The target is a protein from Kribbella that contains a resolvase/invertase-type recombinase catalytic domain, and the sequence used here may be just one domain of it.

Target sequence: MTSSELYGFLHEDAFTSARQADDARSRMAAFAERWDFRLTKVYAEVGGNASSAFEQLREAVNEHGVPVVVHSAAHLAPYGDVRTILNELEEPSGLPVMASEAY

The binder is a nanobody, numbered sequentially along its chain rather than by an antibody scheme.

Starting sequence: QVQLQESGGGLVQAGGSLRLSCAASGSGFSSYIVGWYRQAPGKQRELVAVIVSTLTKYADSVKGRFTISRDNAKNTVYLQMDSLRPEDTAVYYCNAENRLDPRLDYWGQGTQVTVSS

Predicted complex (target, then binder):
């Protein structure tokens, strides 16, 4: 892979304030910098809609084989069994899903 | 909890080779992002190499000379250092961070590498 691209995913409505959501995005960027990834796109669910941003992420990962960082694995829970979803997101790139929550 | 033990450091002449080992105790080491860092006197610690699953990444200063690898059966990550230069002299640290919970972040004690001209 000539590129160290990384896609991000988070549920913005999981946060109680815009500041917490901004902090989460900053932590995701810090994760990418720590491990020398290029965070090229962040897919964010807003308003509790479980389908549109996650579906776009899923499609992009399948098309481009880019690894994923989530804020937390718990943010995948609305879409089904988290283990199954992690495996699905990991398969196209061969790289594990990573998390930035503690950054 | 993971405990990390580095080994393989020492004194070597320029152009020589060393292989560093980072042996982990505890469960789940294969699910960690593992990095080798180095710190020379008076300098900030710098990331040298990373392994996560099948992905390896290297600092520009070591590309083509250093190779990171993992043996999951032995819970060990290696750094093969070839064509060593005096500027590679540093304490080398192993770091392991859980890919799904970065609070689980562990460091070894470091191993000294000294490259003489």
């Amino acid at each position: 892979m000539t590129s160290s691209e990384l896609y991000g995913f988070l549920h913005e409505d999981a946060f109680t304030s815009a500041r917490q959501a901004d902090d989460a995005r900053s932590r995701m960027a810090a994760f990418a910098e720590r491990w020398d990834f290029r965070l090229t796109k962040v897919y964010a669910e807003v308003g509790g809609n479980a389908s549109s941003a996650f579906e776009q992420l899923r499609e992009a990962v399948n098309e481009h084989g880019v690894p994923v960082v989530v804020h937390s694995a718990a943010h995948l829970a609305p879409y089904g069994d988290v283990r199954t979803i992690l495996n699905e997101l990991e398969e196209p790139s061969g790289l594990p899903v990573m998390a930035s929550e503690a950054y | 909890q993971v405990q990390l033990q580095e080994s393989g450091g020492g004194l070597v002449q320029a152009g020589g080779s060393l292989r560093l080992s980072c042996a982990a105790s505890g469960s789940g080491f294969s699910s960690y992002i593992v990095g080798w860092y180095r710190q020379a006197p008076g300098k900030q610690r710098e990331l040298v190499a990373v392994i996560v699953s099948t992905l390896t990444k290297y600092a520009d200063s070591v590309k083509g000379r250093f190779t990171i690898s993992r043996d999951n059966a032995k819970n060990t990550v290696y750094l093969q250092m070839d064509s060593l230069r005096p500027e590679d002299t540093a304490v080398y640290y192993c770091n392991a961070e859980n890919r799904l919970d970065p609070r689980l972040d562990y460091w070894g004690q470091g191993t000294q590498v000294t490259v003489s001209s």

The site combines a target helix bearing Phe31, Arg34 and Trp35 with loops that include Ser4, Asp36, Phe37 and the stretch from Gly94 to Tyr103. Every structure here is computed, and every verdict on binding comes from a predicted interface rather than a measurement. Each round mutates the template, meaning the best design so far, and is compared with it.

What happens when L100N and P102G are made together in CDR3? The result is a large predicted loss, and the template stays. The binder's Leu100 rests on the target's Met98, and its Pro102 on the target's Ala99, Ala102 and Tyr103. The variant cannot be placed reliably. Losing a nonpolar side chain and a stiffening proline may undermine the loop, but the two effects cannot be separated.

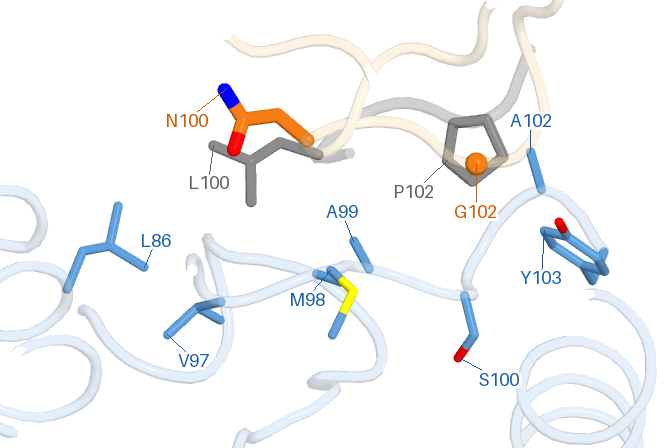
L100N and P102G, laid onto the template's pose near the target's Met98, Ala99, Ala102 and Tyr103, with old side chains gray, new ones orange and target residues blue. Each close-up shows one of several predicted models, with close polar atoms joined by dashes; the text counts only contacts that most of the models share.

How does G35A in CDR1 fare alongside R103V in CDR3? The prediction is essentially level, so neither is kept. The binder's Gly35 only grazes the target's Trp35, whereas alanine sits against it. Valine preserves the arginine's contact with the target's Ala102, and the binder's Lys57 reaches the target's Met1. The added contacts bring no net benefit.

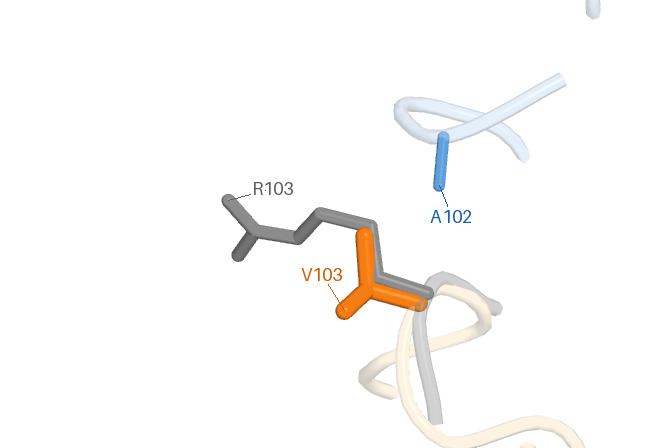
R103V beside the target's Ala102.

What about S53F in CDR2 with E97Q in CDR3? This pair comes out far behind in the prediction and is dropped. The binder's Ser53 hydrogen-bonds to the backbone of the target's Gly94, while its Glu97 forms a salt bridge with the target's Arg34 and hydrogen bonds with Trp35 and Tyr103. No dependable pose emerges, and this round alone cannot say which mutation is responsible.

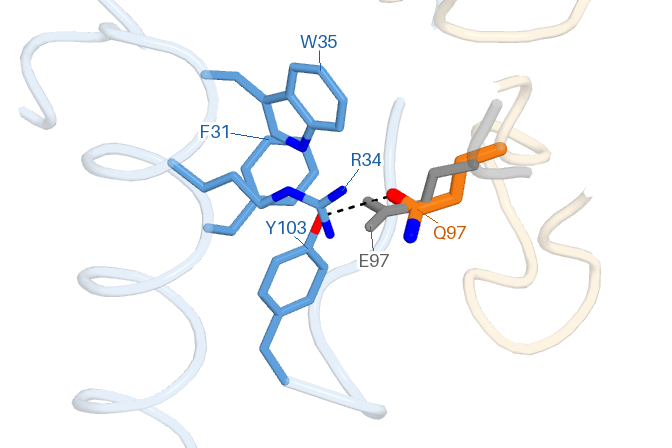
E97Q among the target's Phe31, Arg34, Trp35 and Tyr103.

Where does S53P lead when paired with D105N in CDR3? It leads to a large predicted loss, leaving the template unchanged. Proline removes the hydroxyl of the binder's Ser53, near the target's Gly94, and constrains the CDR2 backbone. Asparagine removes a negative charge at the edge of the target's Arg34. Either could matter, and the modelled complex is too uncertain to tell.

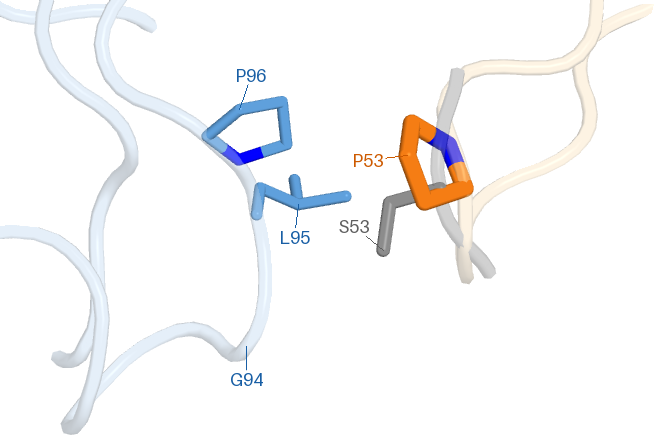
S53P next to the target's Gly94, Leu95 and Pro96.

What does E97Q do alone? It gives a large predicted gain and becomes the template. Glutamine keeps the hydrogen bond and close contact with the target's Trp35, but gives up the Arg34 salt bridge and the Tyr103 contacts. The binder's Lys57 gains a hydrogen bond to the target's Trp35 backbone, and its Pro102 shifts from the target's Ala102 toward Ser100 and Glu101. The binder's Tyr37 and Ser53 lose their hydrogen bonds to the target's Arg34 and Gly94.

A neutral amide may be easier than a charge to bury beside tryptophan. The result also points to S53F as the problem in the third round.

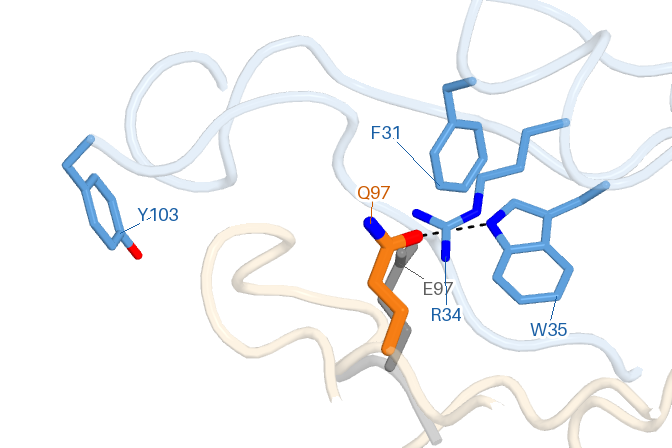
E97Q with the target's Phe31, Arg34, Trp35 and Tyr103.

What is the effect of L100V? The variant falls far behind in the prediction and is discarded. The binder's Leu100 now only brushes the target's Leu86, Val97, Met98, Ala99 and Glu101, yet valine leaves no convincing pose. Such light contacts hardly explain the result. Leucine's reach or its backbone preferences may help shape CDR3.

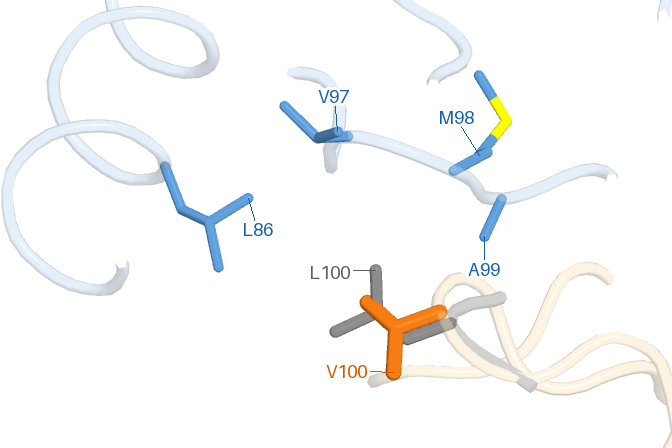
L100V facing the target's Leu86, Val97, Met98 and Ala99.

How do Y58E in CDR2 and R103T in CDR3 perform together? They come out ahead in the prediction, and both join the template. The binder's Tyr58 skims the target's Met1 and Thr2, and glutamate skims only Met1. Threonine touches the target's Ala102 more lightly than arginine did, while the binder's Pro102 regains its contact there. A smaller neighbor may let the proline settle, but neither mutation can be credited separately.

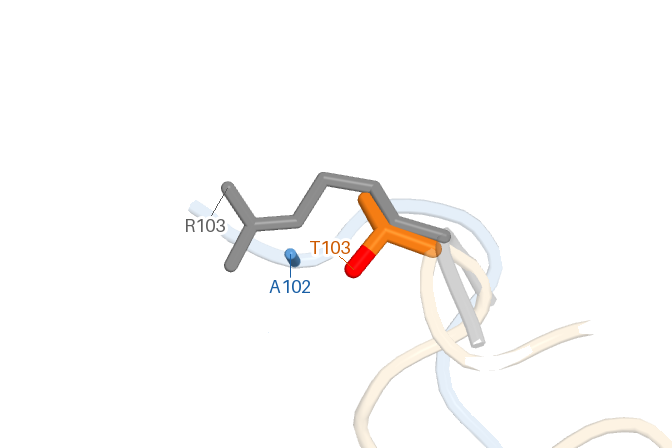
R103T near the target's Ala102.

What follows from I33Y in CDR1 plus T103L? A large predicted loss follows, and both are set aside. The binder's Ile33 nestles among the target's Phe31, Trp35 and Met98, whereas its Thr103 lies at the margin by the target's Ala102. The variant has no trustworthy placement. Crowding by the tyrosine ring is plausible, although the leucine may contribute.

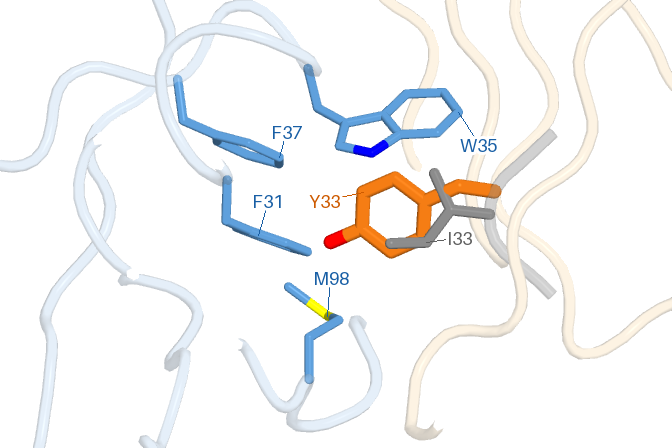
I33Y among the target's Phe31, Trp35, Phe37 and Met98.

How does R99I in CDR3 compare? There is no clear predicted change, so arginine stays. The binder's Arg99 makes a salt bridge with the target's Glu90 and a hydrogen bond to the Val97 backbone. Isoleucine loses both, but keeps the Pro96 contact and the backbone-to-backbone hydrogen bond with the target's Ala99, and adds contact with Met98. The binder's Ser53 also recovers its bond to the target's Gly94. Nonpolar contact can apparently stand in for the charge here.

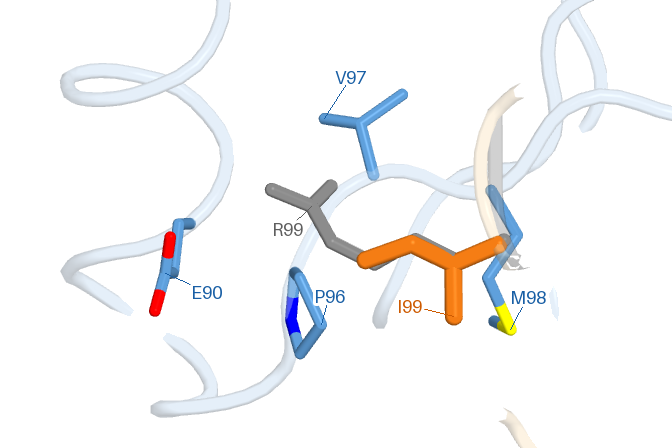
R99I with the target's Glu90, Pro96, Val97 and Met98.

What if R99S is combined with L100T? The prediction puts the pair far behind, and the template holds. Serine offers little of the surface that the binder's Arg99 lays against the target's Pro96, and the modelled binding position is unreliable. Threonine is shaped much like the valine already tried at binder position 100, so it might account for the loss by itself.

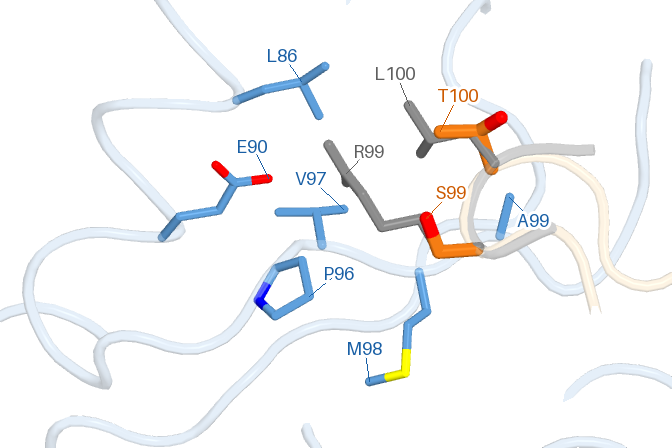
R99S and L100T, laid onto the template's pose near the target's Leu86, Glu90 and Pro96 through Ala99.

What comes of I33F together with V50N in CDR2? The outcome is a large predicted loss, and neither is retained. The binder's Ile33 and Val50 both press against the target's Trp35. Phenylalanine adds bulk and asparagine adds polarity to this nonpolar cluster, and no credible pose remains. Both aromatic replacements of Ile33 come with a second mutation, so crowding remains an inference.

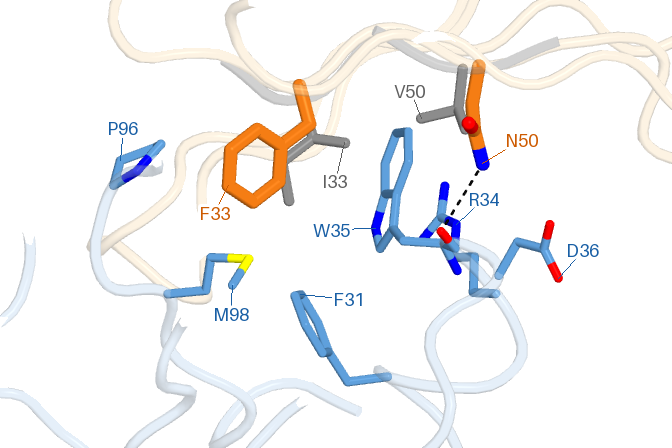
I33F and V50N around the target's Phe31, Trp35 and Met98.

What does L55V change in CDR2? The prediction hardly moves, and leucine is kept. The binder's Leu55 spans the target's Phe37 and Leu95, while the shorter valine reaches only Leu95. Its neighbors seem to compensate, with the binder's Val52 meeting the target's Leu95 and its Lys57 meeting Phe37. The salt bridge from the binder's Arg99 to the target's Glu90 disappears, again suggesting that it is dispensable.

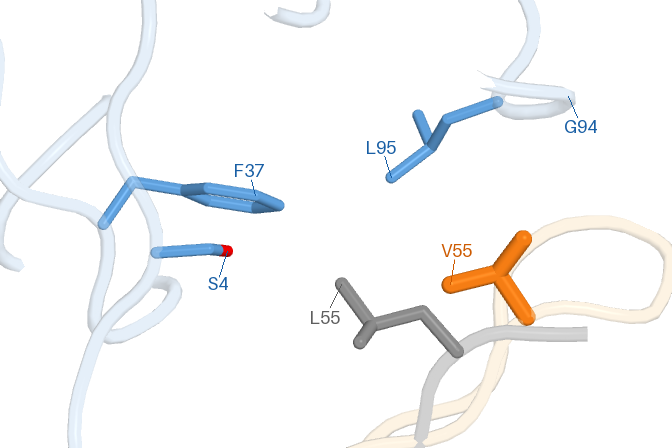
L55V beside the target's Ser4, Phe37, Gly94 and Leu95.

How does the design respond to L100F? It suffers a large predicted loss, so leucine remains. The light contacts of the binder's Leu100 around the target's Leu86 and Val97 give way to an uncertain pose. Since both smaller valine and larger phenylalanine lose, the position seems to need leucine's particular shape, beyond simple hydrophobicity.

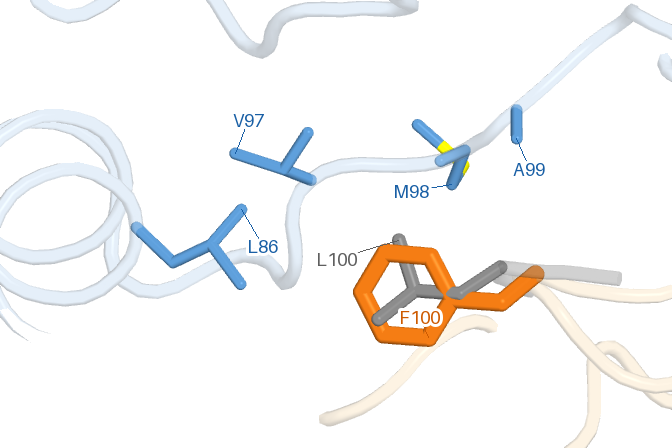
L100F near the target's Leu86, Val97, Met98 and Ala99.

And what does Q97F do? It lands far behind in the prediction and is not adopted. The binder's Gln97 both lies against the target's Trp35 and hydrogen-bonds to it. Phenylalanine is bulkier and cannot make that bond, and the complex is no longer modelled with confidence. Taken with the glutamate comparison, this suggests a preference for a polar but uncharged side chain.

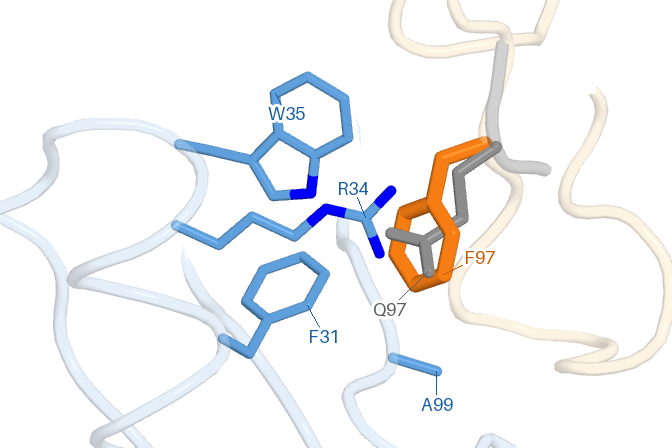
Q97F, laid onto the template's pose near the target's Phe31, Arg34, Trp35 and Ala99.

What happens when S53D accompanies L100F? The pair shows a large predicted loss, and the template is unchanged. Aspartate puts a charge where the binder's Ser53 rests on the target's Pro96, and no reliable pose results. Because L100F alone already loses heavily, the round shows only that aspartate does not rescue it.

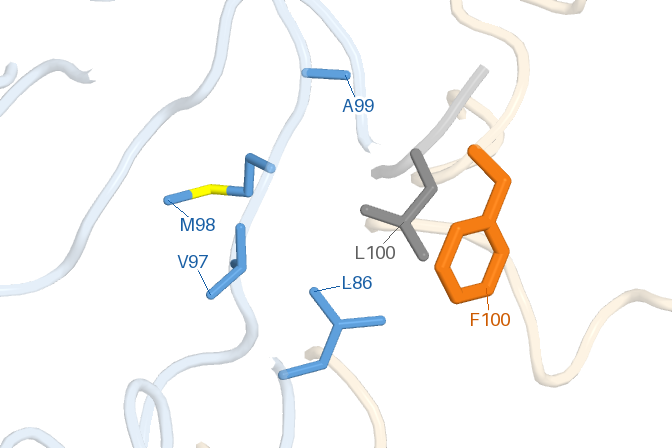
L100F alongside the target's Leu86, Val97, Met98 and Ala99.

How do S53R and P102V work out? They come out far behind in the prediction and are not carried forward. The binder's Arg53 keeps serine's contact with the target's Pro96 and adds a salt bridge with Glu90, a hydrogen bond to the Gly94 backbone and contact with Leu95. Its Val102 trades the target's Ala99 and Glu101 for Phe31 and Tyr103, while keeping Ser100 and Ala102. These plentiful contacts do not explain the loss, though CDR3 may miss proline's rigidity.

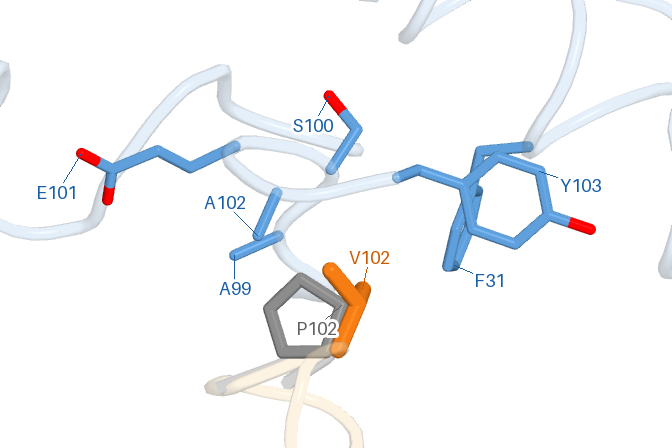
P102V among the target's Phe31 and Ala99 through Tyr103.

What results from L55F with R99Y? The pair yields a predicted gain and enters the template. The binder's Phe55 keeps leucine's contacts with the target's Phe37 and Leu95 and extends to Ser4. Its Tyr99 gives up arginine's bonds to the target's Glu90 and Val97, but retains the Pro96 contact and the backbone pairing with Ala99.

Nearby, the binder's Val52 gains the target's Phe37 and Met98, and its Lys57 exchanges the bond to the target's Trp35 backbone for a salt bridge with Asp36. The rings may cover these nonpolar patches more fully, but their separate contributions are unknown.

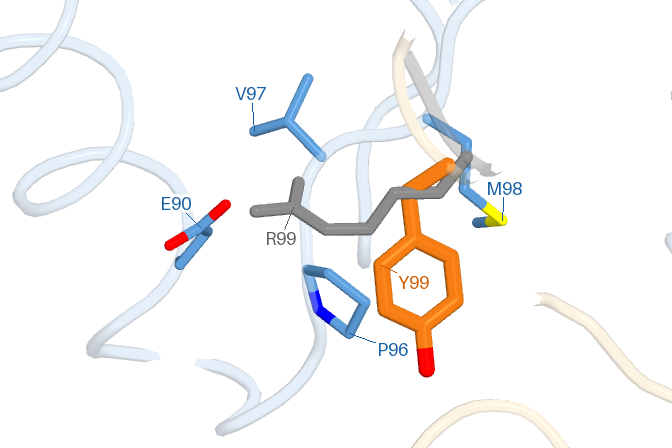
R99Y with the target's Glu90, Pro96, Val97 and Met98.

The best design overall carries L55F, Y58E, E97Q, R99Y and R103T. It comes out far ahead of the start in the prediction, with a confidently modelled interface.

Final sequence: QVQLQESGGGLVQAGGSLRLSCAASGSGFSSYIVGWYRQAPGKQRELVAVIVSTFTKEADSVKGRFTISRDNAKNTVYLQMDSLRPEDTAVYYCNAQNYLDPTLDYWGQGTQVTVSS

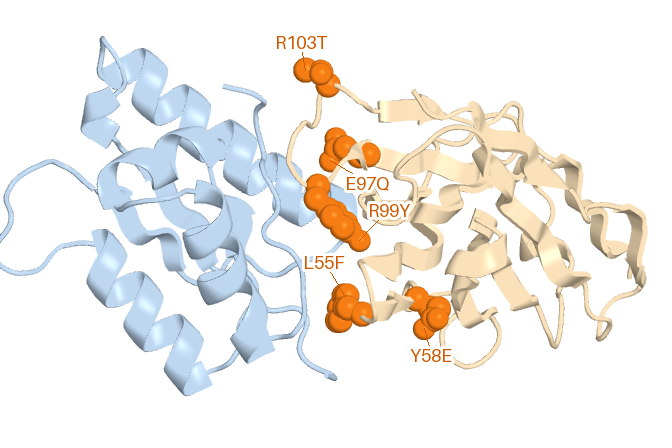
The whole final complex, with the target pale blue, the binder pale orange and side chains that differ from the start as orange spheres.

The predictions favor a binder that surrounds the target's Trp35 with nonpolar surface, supplied here by Ile33, Tyr37, Leu47 and Val50, and offers it a neutral hydrogen-bonding partner in Gln97. At the polar rim, the binder's Asn95 and Asp105 meet the target's Arg34, and its Lys57 engages the target's Ser4 and Asp36.

Over the target's Phe37, Leu95 and Pro96, the favored design uses Val52, a small Ser53 and aromatic rings at binder positions 55 and 99, although aliphatic side chains are tolerated at both. CDR3 does best in the predictions with its backbone paired to the target's Ala99, Leu100 against the target's Leu86 and Val97, and Pro102 along the target's Ala99 to Ala102. The binder's Glu58 and Thr103 are peripheral and supported only as a pair.

The clearest changes to avoid are valine or phenylalanine at binder position 100, and glutamate or phenylalanine at 97. Rings at binder position 33 and replacements of its Ser53 or Pro102 also accompany large predicted losses, though only in paired mutations. On this target, an extra salt bridge does not by itself signal stronger predicted binding.